# Side-chain substitutions in a minibinder against Ycf54

The chosen site on Ycf54 from *Bangiopsis subsimplex* posed a mixed chemical problem. Aromatic and aliphatic side chains on its helices lay among acidic and basic ones, so a binder had to cover a nonpolar surface while accommodating charges of both signs. All structures and binding outcomes described here were computed, and none was measured.

Target sequence: MFMKMYYILASKQFLLQEEPVEEILRERLNYYKDNNLSIDFWLVQNLNLLQTPELLQSAYNLVKDPAIIISTNIHFIDWLKLRLQYVKTGSLNSVDPSILKELNSK

Starting binder, 67 residues: SMSLYEFVREALRNIGEEARRIVFRRIEELGEIVHRSPREVRYVKRRADRVFAQVERELERERERER

Predicted complex (target, then binder):
Amino acid sequence: MFMKMYYILASKQFLLQEEPVEEILRERLNYYKDNNLSIDFWLVQNLNLLQTPELLQSAYNLVKDPAIIISTNIHFIDWLKLRLQYVKTGSLNSVDPSILKELNSK
Amino acid sequence: SMSLYEFVREALRNIGEEARRIVFRRIEELGEIVHRSPREVRYVKRRADRVFAQVERELERERERER
């Protein structure tokens, strides 16, 4: 059982201090709640939760103190690429859905 | 998929004068798909204009050095 997820990667400083990422995400969460949509995007500051060694290795090689925004919705990630301008992007092709429980508990 | 800078640079190199129209249309389309406000879409389009000005200068300098 596999699912594909898409992500953007940047430093915590960029995502949490330099750009209004928390506001962007909060506005989208409110839209989801108002429309009874299931959460399909997450800000992940502890990348070990993703259980994806290849992503962990590349993230720490590319970015100091990394965080990611990850989603099953490619359109939202594509929007963030345009909105945030200078972020790294990628995809994970074989994610075990069990990580959604971990992502949602945080 | 590409960042705004990469999208603008590739569009200018490949289609020239039409690049602005294509990039702005994509911003509008994505904003609608992900339910962003017109104000936020306008913000990204203004940022795109600044990026266009930057990339146009970079590409012009590159062409001059190659001559």
């Amino acid at each position: 059982m596999f699912m594909k997820m898409y992500y953007i990667l940047a430093s915590k400083q960029f995502l949490l201090q330099e750009e209004p990422v928390e506001e962007i995400l909060r506005e989208r969460l409110n839209y989801y709640k108002d429309n009874n949509l299931s959460i399909d995007f997450w800000l992940v500051q502890n990348l070990n939760l993703l259980q994806t060694p290849e992503l962990l290795q590349s993230a720490y090689n590319l970015v100091k103190d990394p965080a990611i925004i990850i989603s099953t919705n490619i359109h939202f990630i594509d929007w963030l690429k345009l909105r945030l301008q200078y972020v790294k992007t990628g995809s994970l092709n074989s994610v075990d859905p069990s990580i959604l429980k971990e992502l949602n508990s945080k | 998929s590409m960042s705004l800078y990469e999208f603008v640079r590739e569009a200018l190199r490949n289609i020239g004068e039409e690049a602005r129209r294509i990039v702005f249309r994509r911003i509008e389309e994505l904003g609608e798909i992900v339910h962003r406000s017109p104000r936020e879409v306008r913000y990204v389009k203004r940022r795109a204009d600044r990026v266009f000005a930057q990339v146009e200068r970079e590409l012009e300098r590159e062409r001059e050095r190659e001559r």

In the starting model, the binder's second and third helices and the loop between them surrounded the target's Trp79, while its first helix reached the target's Leu82 and Tyr86.

## 1. R36K

With R36K, predicted binding was comparable to that of the starting design, which was retained. The binder's loop residue Arg36 had packed against the target's Trp79 and formed a salt bridge with Glu27, but lay near the like-charged Arg28. Lysine kept the packing and the unfavorable neighbor while losing the bridge, suggesting that this bridge contributed little.

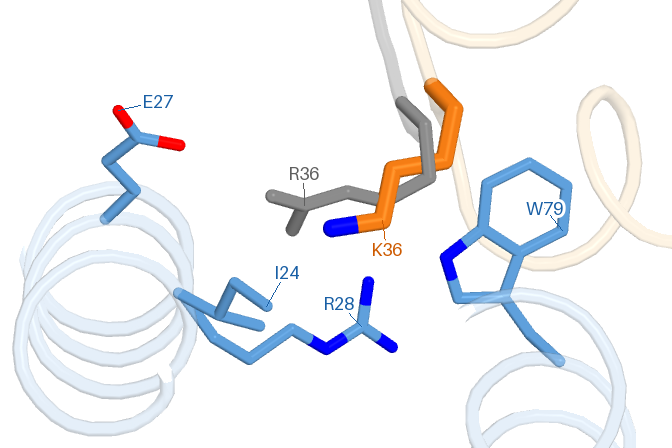
R36K is shown with target Ile24, Glu27, Arg28 and Trp79, with the old side chain gray, the new one orange and target residues blue. These views use one predicted model apiece and draw its polar contacts as dashes; the description keeps to bonds found in a majority of the models.

## 2. S1D/V41K

S1D/V41K was predicted to destabilize binding severely and was discarded. The binder's N-terminal Ser1 had only grazed the target's Lys81 and Thr89, and Val41, in the third helix, had grazed Trp79. The variant could not be placed reliably on the target, and such marginal contacts did not explain why.

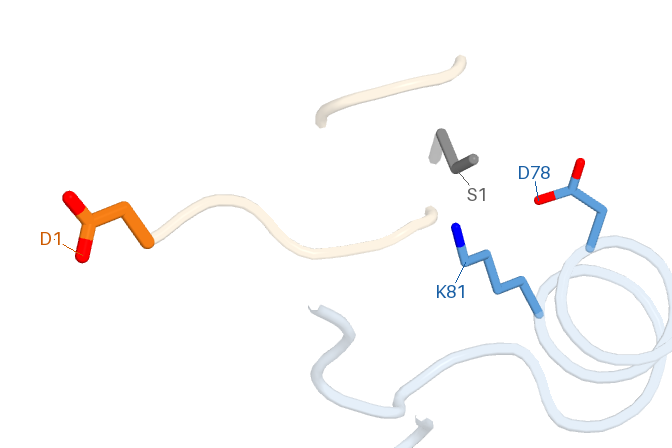
S1D is shown with target Asp78 and Lys81, with the variant laid onto the earlier pose.

## 3. R26M/E40Y

Modelling suggested that R26M/E40Y greatly hindered recognition, so it was dropped. The binder's Arg26, in the second helix, had paired with the target's Asp78. Glu40, in the third, had paired with Arg83 and rested against Trp79, near the like-charged Glu27. Neither neutral replacement could form a salt bridge, but with two changes and no dependable pose, their effects were inseparable.

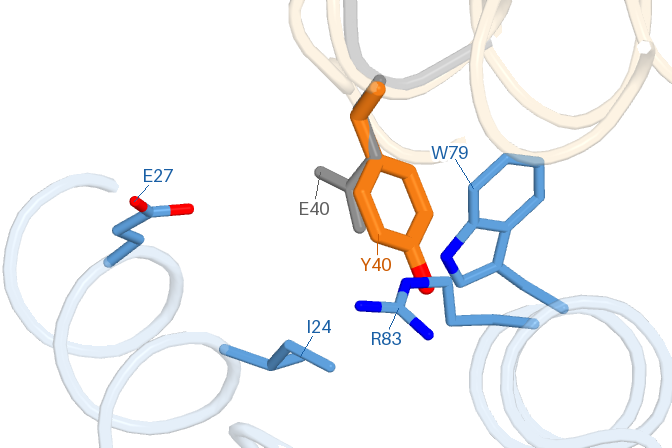
E40Y is shown with target Ile24, Glu27, Trp79 and Arg83, superposed on the earlier pose.

## 4. L30N/E40W

The L30N/E40W variant was likely a far looser binder than the best design so far and was rejected. The binder's Leu30, in the second helix, had packed against the target's His75, Asp78, Trp79 and Leu82. Asparagine put a polar amide at this largely nonpolar contact, while tryptophan added bulk and removed the charge facing Arg83. Either might explain the uncertain binding geometry.

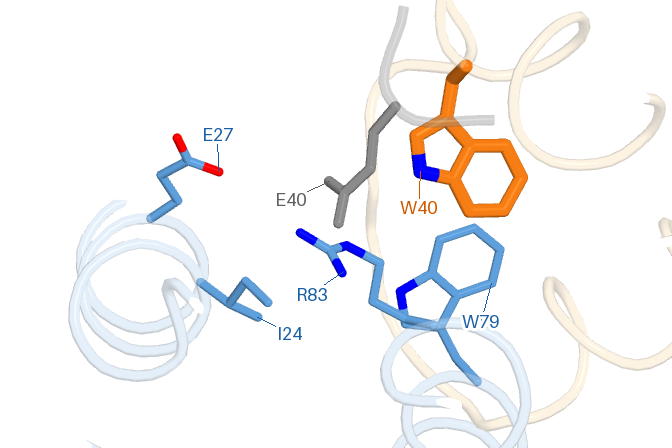
E40W is shown with target Ile24, Glu27, Trp79 and Arg83, overlaid on the earlier pose.

## 5. L4F/G31N

Altering the binder by L4F/G31N sharply loosened its predicted grip, and neither substitution was kept. Its Leu4, in the first helix, had rested on the target's Leu82, while Gly31, in the second, lay at the edge of Trp79. Both replacements were larger and may have crowded the interface, although no reliable complex emerged to show this.

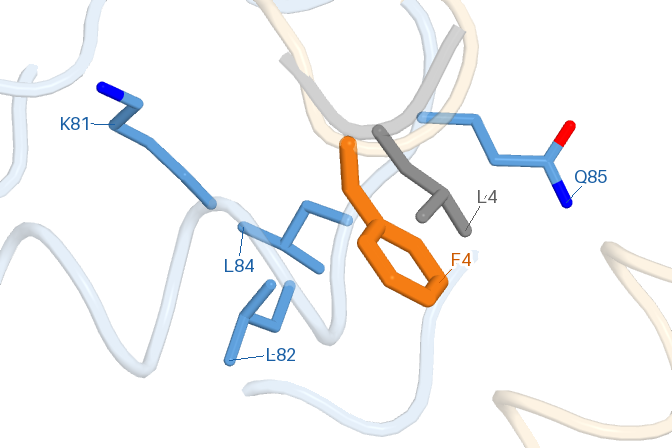
L4F is shown with target Lys81, Leu82, Leu84 and Gln85.

## 6. R47N

R47N strongly destabilized the modelled complex and was discarded. From the third helix, the binder's Arg47 had formed a salt bridge with the target's Glu19, hydrogen-bonded to the backbone of Arg83 and packed against Gln85, despite lying near Arg83's positive charge. The variant's position on the target was unresolved. Short, neutral asparagine probably could not sustain this network.

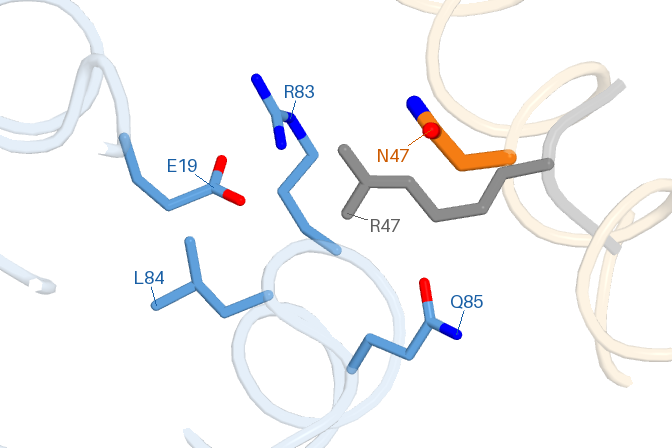
R47N is shown with target Glu19, Arg83, Leu84 and Gln85, placed on the earlier pose.

## 7. V34A

With V34A, binding was expected to be much poorer, so valine stayed. The binder's Val34, at the end of the second helix, had packed against the target's His75, Phe76 and Trp79 and made a backbone hydrogen bond to Arg28. Alanine offered less surface to these rings, but without a trustworthy pose the cause remained uncertain.

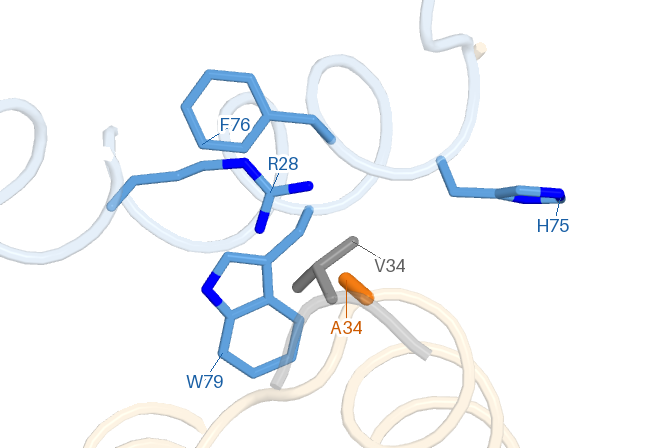
V34A is shown with target Arg28, His75, Phe76 and Trp79.

## 8. L30T

L30T was predicted to be highly destabilizing for binding and was rejected. No convincing complex was obtained. Threonine, shorter and more polar than leucine, probably could not span the target's surface from His75 to Leu82. This single substitution supported a need for nonpolar bulk at binder position 30, consistent with variant 4.

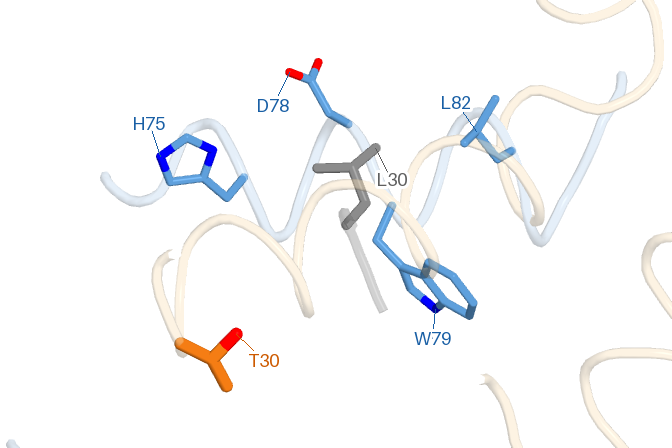
L30T is shown with target His75, Asp78, Trp79 and Leu82, aligned to the earlier pose.

## 9. S3A/G31E

The model indicated that S3A/G31E markedly impaired recognition, and it was set aside. The binder's Ser3, in the N-terminal loop, had brushed the target's Lys81 and Gln85; alanine packed against Lys81. Glu31, like the glycine before it, scarcely reached Trp79. The binder's Met2 gained packing on the target's Tyr86, while its Val44 lost contact with Leu82. These modest shifts did not explain so large a decline.

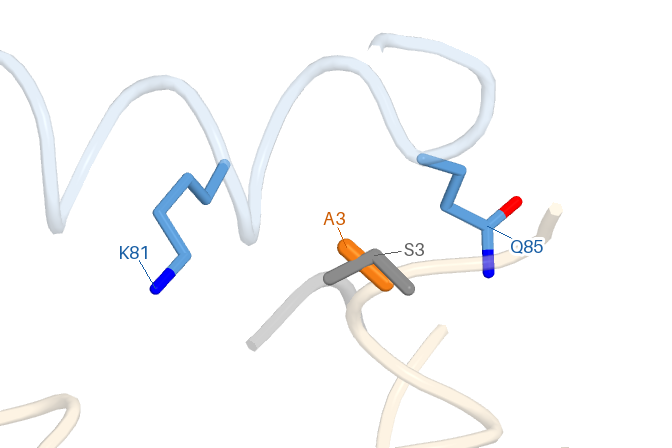
S3A is shown with target Lys81 and Gln85.

## 10. I27F/R47E

The I27F/R47E variant likely bound far more loosely than the best design so far and was dropped. The binder's Ile27, in the second helix, had lightly touched the target's Trp79 and Leu82. No pose was well supported. Glutamate at position 47 would be expected to repel the target's Glu19, in keeping with the need for arginine suggested by variant 6, although the bulkier Phe27 could also have contributed.

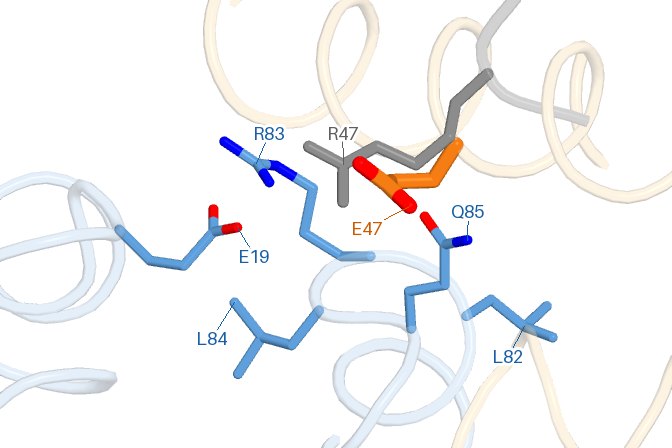
R47E is shown with target Glu19, Leu82, Arg83, Leu84 and Gln85, laid onto the earlier pose.

## 11. H35G

H35G greatly weakened the binder's computed hold and was not kept. Its loop residue His35 had both packed against and hydrogen-bonded to the target's Tyr31. Glycine made only glancing contact with Tyr31 and Arg28. Losing the polar ring plausibly removed an anchor and may also have made the loop more flexible.

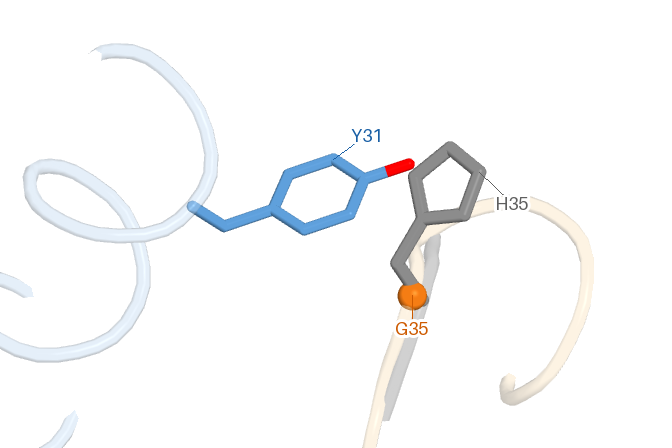
H35G is shown with target Tyr31.

## 12. E10D/I22V

E10D/I22V stabilized the predicted complex, and this variant became the best design so far. Binder positions 10 and 22, in the first and second helices, made no persistent target contact before or after each was shortened by one carbon. The contacts did not explain the gain, and neither substitution could be credited alone.

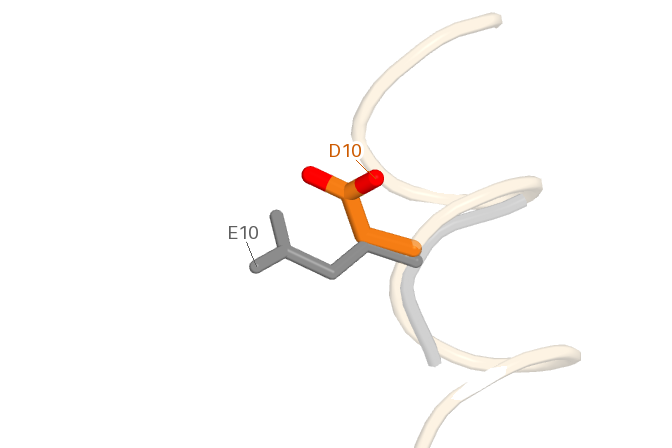
E10D is shown with no target residue close enough to be drawn.

## 13. H35F

With H35F added to E10D/I22V, binding was predicted to be much poorer, so histidine was retained. Phenylalanine still packed against the target's Tyr31 but could not hydrogen-bond to it, and the binder's Arg36 lost its salt bridge with Glu27. Together with H35G, this suggested that the position needed histidine's particular shape and polarity.

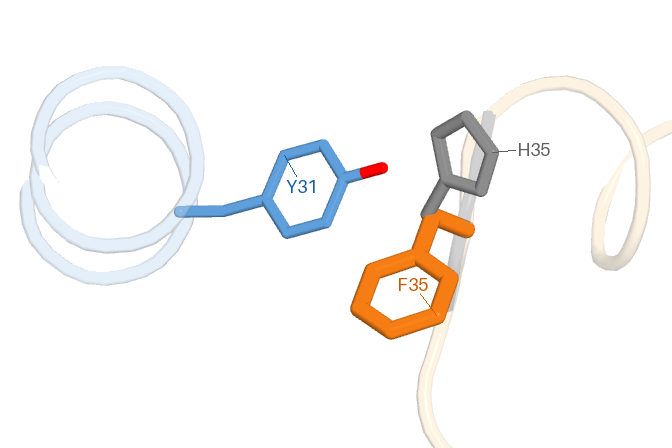
H35F is shown with target Tyr31.

## 14. V34G

V34G was computed to be roughly neutral for binding and was not adopted. Glycine kept the backbone hydrogen bond to the target's Arg28 but lost the aromatic packing. The binder's Arg36 gained packing on Arg28, and its Glu40 a hydrogen bond to Trp79, while the His35–Tyr31 hydrogen bond and Arg36–Glu27 salt bridge disappeared.

Lost packing alone therefore could not explain V34A, and His35's hydrogen bond was not always essential. Glycine may have allowed a compensating rearrangement, although V34A had been tested without E10D/I22V.

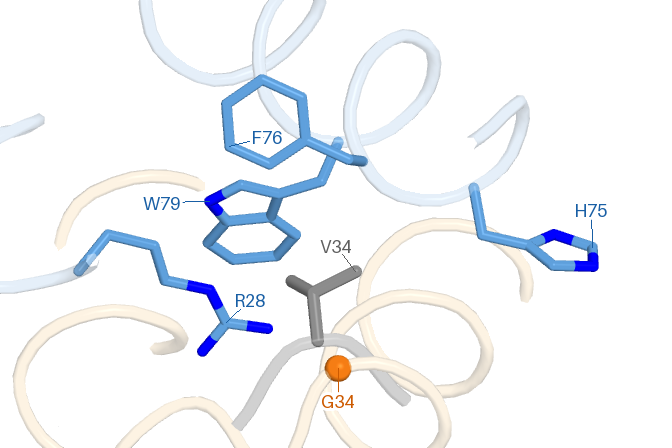
V34G is shown with target Arg28, His75, Phe76 and Trp79.

## 15. R36M

Modelling suggested that R36M enhanced recognition, and it joined E10D/I22V in the best design so far. Methionine gave up the bridge to the target's Glu27 but removed the positive charge near Arg28 and packed against Phe76 as well as Trp79. The binder's Ser1 gained a backbone hydrogen bond to Lys81, while its Arg26 lost the Asp78 bridge and its Val44 the Leu82 contact. Since lysine had brought no gain, a flexible, uncharged side chain appeared to suit this aromatic patch better.

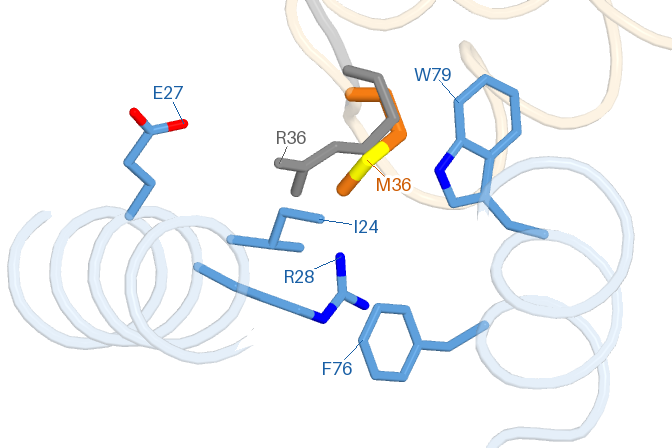
R36M is shown with target Ile24, Glu27, Arg28, Phe76 and Trp79.

## 16. G31Y/I33L

G31Y/I33L substantially loosened the predicted grip and was discarded. In the binder's second helix, Tyr31 lacked even glycine's faint contact with the target's Trp79, while Leu33 packed on His75 as isoleucine had. The binder's Arg26, Leu30 and Glu40 gained contacts with the target's Asp78, Leu82 and Ile24, respectively. However, its Ile27 and Val34 lost their packing on Trp79, and His35 lost its hydrogen bond. Poorer coverage of Trp79 may have outweighed the gains, though neither substitution was tested alone.

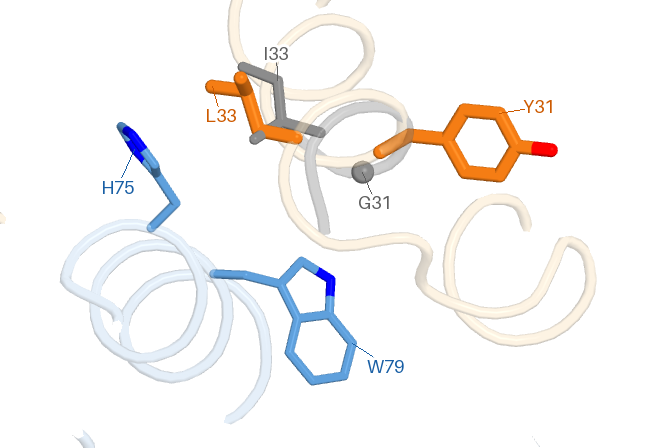
G31Y/I33L is shown with target His75 and Trp79.

## The resulting design

The best design overall carried E10D/I22V/R36M. It was predicted to bind far better than the starting design, with a confidently modelled interface.

Final sequence: SMSLYEFVRDALRNIGEEARRVVFRRIEELGEIVHMSPREVRYVKRRADRVFAQVERELERERERER

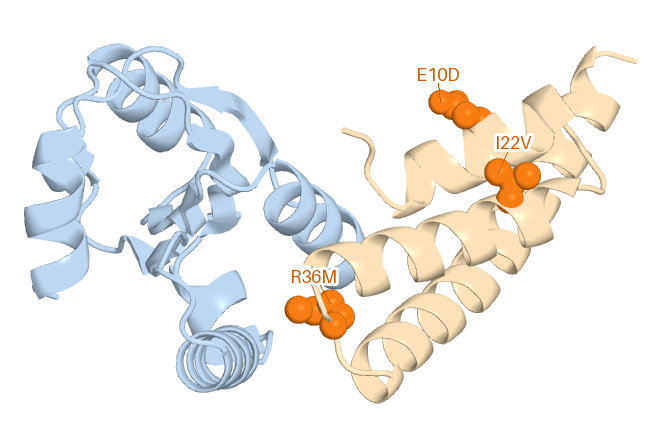
The whole final complex is shown with the target pale blue, the binder pale orange and side chains that differ from the start as orange spheres.

## What the predictions favored

The predictions favored nonpolar coverage of the target's Trp79 and nearby His75 and Phe76, supplied by the binder's Ile27, Leu30, Ile33, Val34, Met36 and Val44. Single substitutions supported leucine at position 30 and methionine over a positive charge at 36. At position 34, glycine was tolerated but alanine was not.

Around this core, they favored the binder's His35 against the target's Tyr31 and a long, basic Arg47 reaching Glu19 and the Arg83 backbone. The binder's Glu40 and Tyr43 also engaged the target's Arg83, and its Leu4 covered Leu82, though their individual contributions were not established.

The changes to avoid were a short polar residue at binder position 30, glycine or phenylalanine at 35, and loss of arginine at 47. Replacing Gly31 or putting aromatics at 40 also accompanied large predicted losses, but only alongside other substitutions. Salt bridges to the target's Glu27 and Asp78 appeared dispensable, since the best design lacked both.